# Designing a nanobody against a (p)ppGpp synthetase/hydrolase

The target is bifunctional (p)ppGpp synthetase/guanosine-3',5'-bis(diphosphate) 3'-pyrophosphohydrolase, possibly just one domain of it: MYEALFKRIKSTDFPLKCRGMYYFSKGRHAHQERKGSGFPYFVHPRGVAYIVMEHGGSVDQINAALAHDLLEDTETSYLEIMAVGNSEHCADLCTELRNNEILKEEMGKEAYITEKLLKMSEEALLIKLADMVYNSYDQPGEKALNRMYKNVCTLLLKRKLNDKCKELANLVILA

The starting nanobody, numbered sequentially rather than by an antibody scheme: DVQLVESGGGLVQPGGSLRLSCAASESSYSIKNMAWYRQGPGEQRELVAVILQMGLTMYADSVKGRFTISRDNAKNMVYLLMSNLRPEDTAVYYCNRIVGGPWGQGTQVTVSS

Every structure and binding outcome here is computed, and none has been measured.

1. The first mutant is Asn33→Tyr/Tyr59→Ile. In the binder, Asn33 of CDR1 rests against target Tyr149, while Tyr59 of CDR2 only grazes target Leu157. The prediction places this mutant far below the parent sequence. It has no reliable pose, so its contacts are unknown and neither mutation can be singled out.

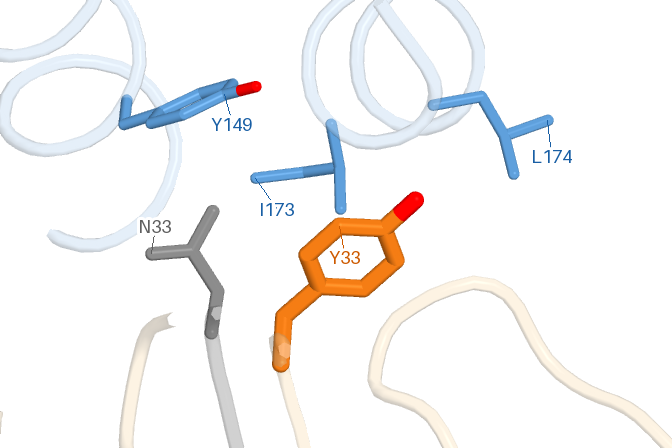
Asn33→Tyr near target Tyr149, Ile173 and Leu174, with the old side chain gray, the new one orange and the target's residues blue. Dashes in these pictures mark polar contacts in a single prediction; the text goes by what most predictions agree on, which may be fewer bonds.

2. Lys32→Ile replaces a CDR1 residue that hydrogen-bonds to target Tyr149 and the backbone of target Ala175. The mutation is predicted to weaken the interaction. Ile32 finds no lasting contact, and binder Met54 leaves target Asn146. A short hydrocarbon side chain cannot replace lysine's hydrogen bonds, which probably explains the loss.

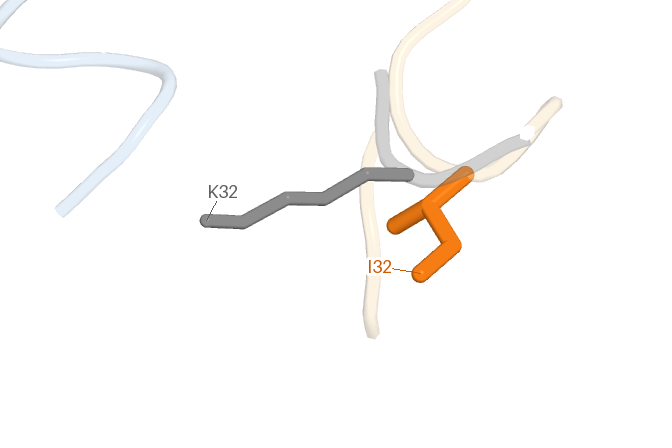
Lys32→Ile, with the old binder laid onto the new pose and no target residue close enough to draw.

3. Asn33→Ser/Val99→Ile changes the residue against target Tyr149 and a CDR3 valine that touches target Asn170, Ile173 and Leu174. Predicted affinity falls. Ile99 keeps the same partners, but Ser33 has no consistent contact. Serine may be too short to reach, though the two mutations are not tested separately.

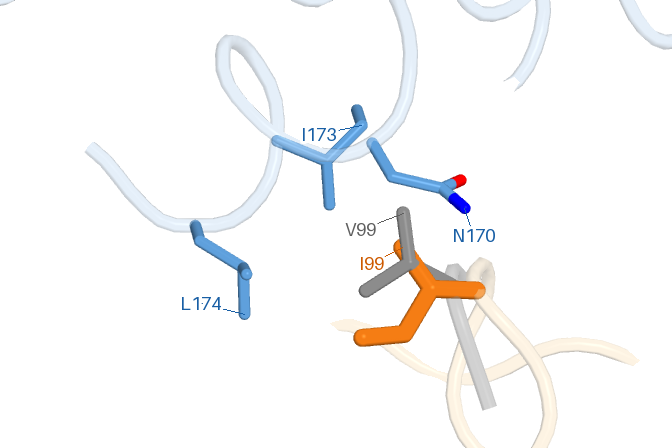
Val99→Ile beside target Asn170, Ile173 and Leu174.

4. Ile98→Val trims a CDR3 side chain lying against target Cys153 and Ile173. As modelled, this is a gain for binding, and the mutant becomes the parent sequence. Val98 keeps only the Ile173 contact, so added contacts do not explain the gain. Perhaps the smaller side chain lets the loop settle more comfortably.

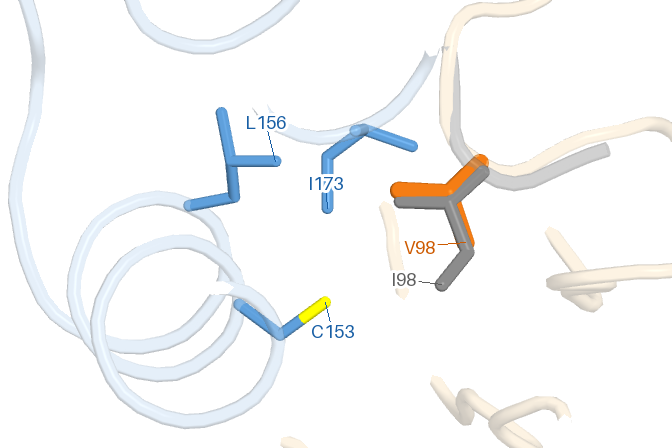
Ile98→Val among target Cys153, Leu156 and Ile173.

5. Asn33→Lys/Val99→Ala lengthens the residue beside target Tyr149 and shortens the one against target Asn170, Ile173 and Leu174. The binder is expected to have about the same affinity afterward, and the parent sequence stays. Lys33 touches both Tyr149 and Ile173, while Ala99 keeps valine's partners. Both mutations may be harmless, or their effects may cancel.

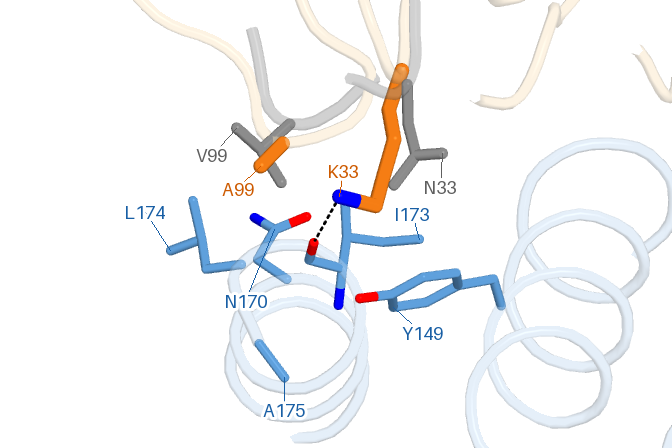
Val99→Ala and Asn33→Lys with target Tyr149, Asn170, Ile173, Leu174 and Ala175.

6. Leu52→Val shortens a CDR2 residue that leans on target Tyr149. The calculation puts it far below the parent sequence, and no dependable pose emerges. Valine is also hydrophobic, but it branches closer to the backbone, so leucine's reach and shape seem to matter here.

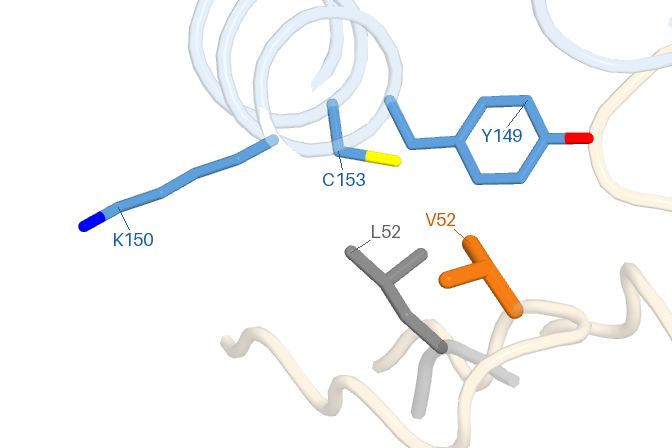
Leu52→Val near target Tyr149, Lys150 and Cys153.

7. Met54→Asn puts a small amide where a CDR2 methionine rests on target Asn146. It is predicted to strengthen the interaction and is carried forward. Asn54 hydrogen-bonds to Asn146 and touches target Tyr149, suggesting that a polar partner suits this spot. Elsewhere, binder Gln44 gains a hydrogen bond to target Lys160 and binder Leu52 reaches target Cys153, while binder Val99 leaves target Ile173 and Leu174. The benefit may therefore not be purely local.

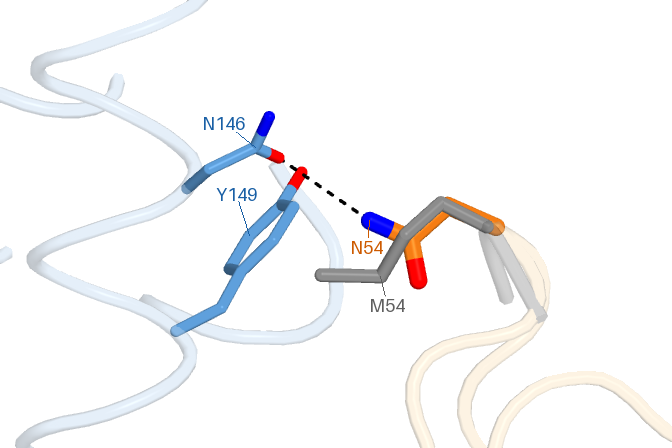
Met54→Asn beside target Asn146 and Tyr149, with the old binder laid onto the new pose.

8. Next is Asn33→Phe/Tyr59→Leu. Asn33 now touches target Ile173 and hydrogen-bonds to its backbone, while Tyr59 still skims target Leu157. Computed affinity drops. Phe33 contacts target Cys153 and Ile173 without the hydrogen bond, binder Val98 loses Ile173, and Leu59 remains peripheral. The ring may crowd its neighbors, although the mutation at 59 could contribute.

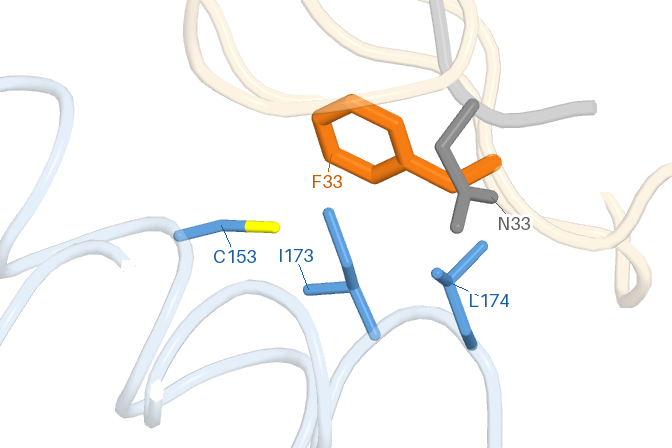
Asn33→Phe near target Cys153, Ile173 and Leu174.

9. Asn54→Gly/Tyr59→Arg removes the side chain that meets target Asn146 and Tyr149, and adds a charge at the fringe near target Leu157. In the model, this is a loss for binding. Gly54 makes no stable contact, and Arg59 hardly reaches Leu157. Losing the amide is a plausible cause, but it is not isolated from the arginine.

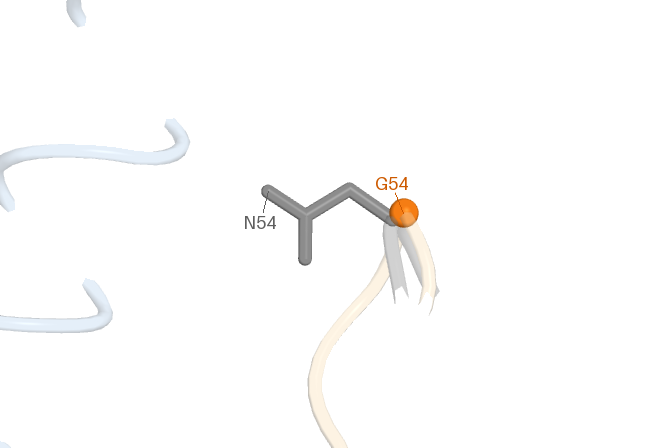
Asn54→Gly, with the old binder laid onto the new pose and no target residue near enough to show.

10. Asn33→His/Val99→Leu replaces the asparagine bonded to the backbone of target Ile173 and the valine now against target Leu156 and Asn170. The binder is expected to gain affinity, and both mutations join the parent sequence. His33 touches target Tyr149 and Ile173, and Leu99 adds target Ala169 to valine's partners. Binder Lys32 regains its hydrogen bonds to Tyr149 and the target's Ala175 backbone, while binder Asn54 and Gln44 lose theirs. Fuller packing may outweigh those losses, but neither mutation can take the credit alone.

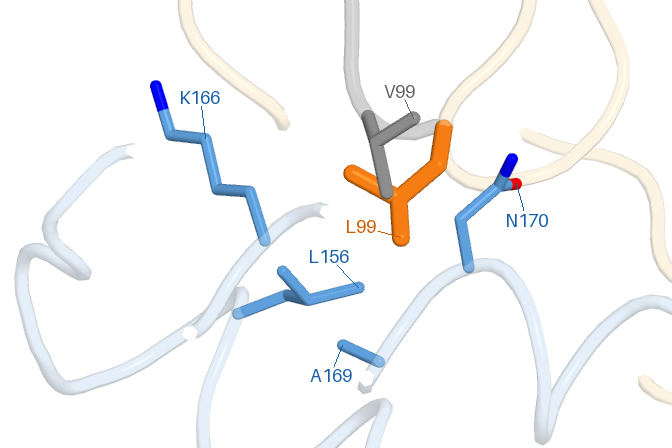
Val99→Leu among target Leu156, Lys166, Ala169 and Asn170.

11. Arg97→Leu changes a CDR3 residue that hydrogen-bonds to target Asn170. The prediction places it below the parent sequence. Leu97 does not hold on to the target, and binder Leu99 shifts from target Leu156 and Ala169 toward Leu174. Arginine's long, polar side chain probably helps position the loop.

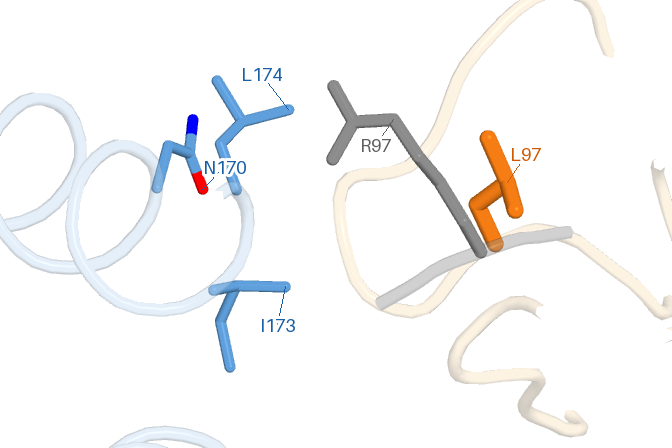
Arg97→Leu near target Asn170, Ile173 and Leu174.

12. His33→Trp enlarges the ring that sits against target Tyr149 and Ile173. It is predicted to weaken the interaction sharply. Trp33 hydrogen-bonds to the Ile173 backbone but gives up Tyr149. Binder Val50 and Val98 also lose target Cys153, and binder Asn54 loses target Asn146. The bulky ring likely pushes the surfaces apart, costing more than one hydrogen bond repays.

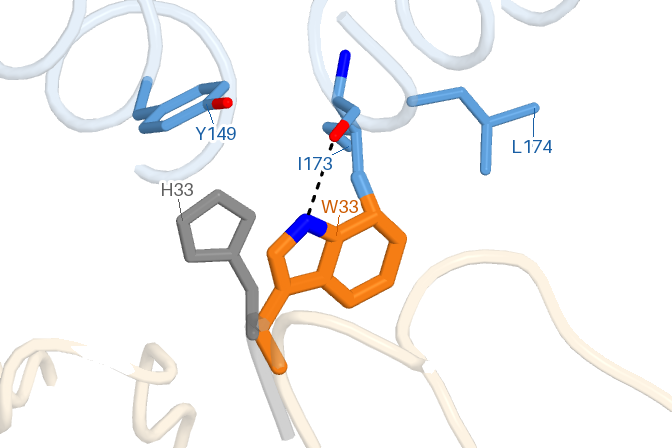
His33→Trp beside target Tyr149, Ile173 and Leu174.

13. Tyr59→Gly/Arg97→Tyr alters the residue brushing target Leu157 and the one bonded to target Asn170. Modelled affinity declines. Gly59 stays marginal, Tyr97 has no persistent contact, and binder Lys32 loses its hydrogen bond to target Tyr149. Since replacing Arg97 alone was also unfavorable, its loss probably contributes here.

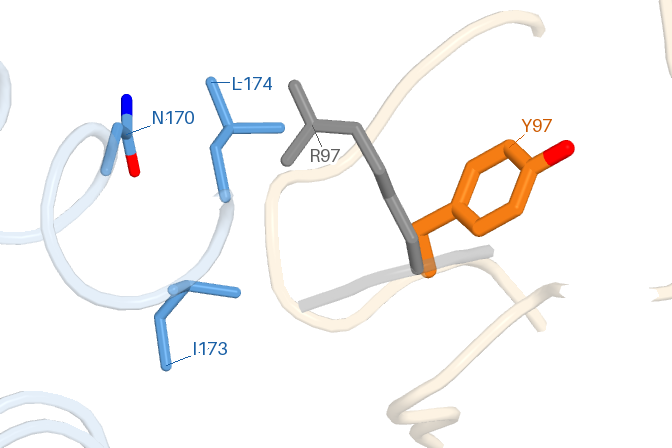
Arg97→Tyr near target Asn170, Ile173 and Leu174.

14. Val98→Met lengthens a side chain that currently touches target Cys153 and Ile173. By this prediction, it is a loss for binding. Met98 keeps both partners, but binder Arg97 loses its bond to target Asn170, and binder Leu99 leaves target Leu156 and Ala169. As isoleucine also fared worse than valine, extra bulk here seems to disturb CDR3.

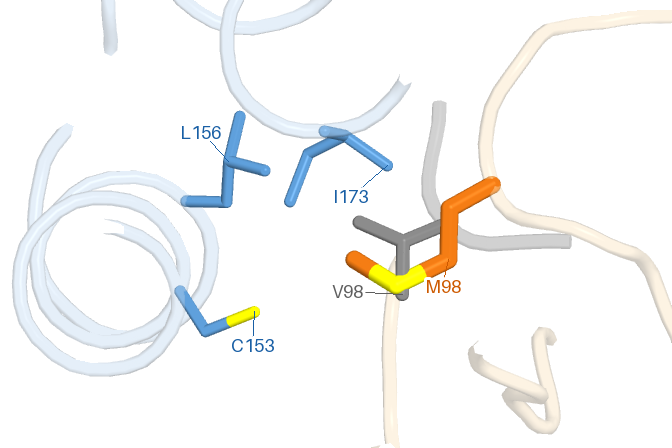
Val98→Met among target Cys153, Leu156 and Ile173.

15. Leu56→Thr puts a smaller, polar residue where a CDR2 leucine lies against target Lys150. The binder is expected to show roughly unchanged affinity, so the parent sequence is kept. Thr56 only brushes Lys150, and binder Asn54 loses contact with target Asn146. Leucine's packing here apparently contributes little.

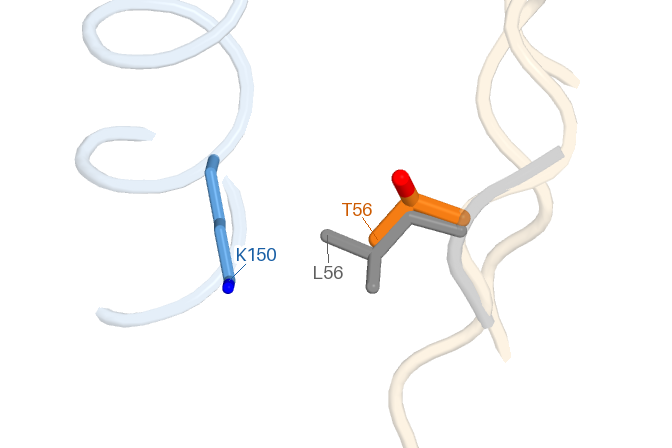
Leu56→Thr beside target Lys150.

The best design overall is mutant 10, which carries Asn33→His/Met54→Asn/Ile98→Val/Val99→Leu. It is predicted to bind far better than the starting nanobody, with a confidently modelled interface.

Its sequence is: DVQLVESGGGLVQPGGSLRLSCAASESSYSIKHMAWYRQGPGEQRELVAVILQNGLTMYADSVKGRFTISRDNAKNMVYLLMSNLRPEDTAVYYCNRVLGGPWGQGTQVTVSS

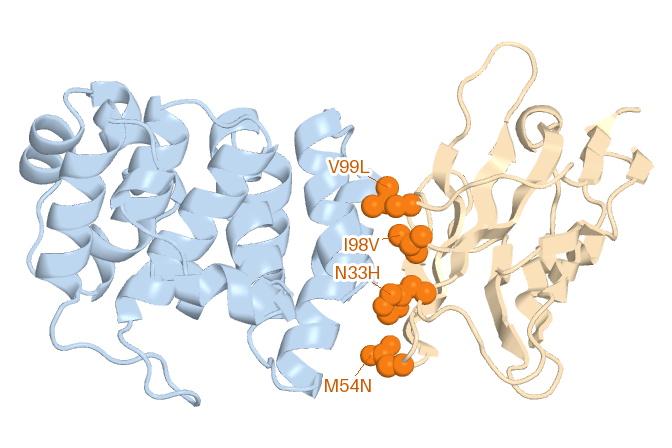
The final complex, with the target pale blue, the binder pale orange and the side chains that differ from the start as orange spheres.

What this target wants, according to the predictions, is closely fitted packing on a mostly helical surface around its Tyr149, Cys153, Leu156, Leu157 and Ile173. On the binder, they favor leucine at 52 against target Tyr149 and Lys150, and a compact valine at 98 against target Cys153 and Ile173. Histidine at 33 and leucine at 99 are favored as a pair. Binder Leu47, Val50 and Met58 complete the hydrophobic face, though they were never varied.

Around that packing, the predictions favor polar side chains on the binder: Lys32 for target Tyr149 and the Ala175 backbone, Arg97 for target Asn170, and Asn54 beside target Asn146, although its hydrogen bond does not persist in the final model. Binder Asp61 forms a salt bridge with target Lys158, with the like-charged binder Lys64 nearby, and both remain untested.

The predictions argue against shortening binder Leu52 to valine, enlarging Val98, or trading Lys32 or Arg97 for hydrophobic residues. Tryptophan at 33 is strongly disfavored, and tyrosine and phenylalanine there are suspect. Position 56 tolerates threonine. Position 59 makes little contact, but every mutant that changed it fared worse, always alongside another mutation, so it cannot be assumed free to vary.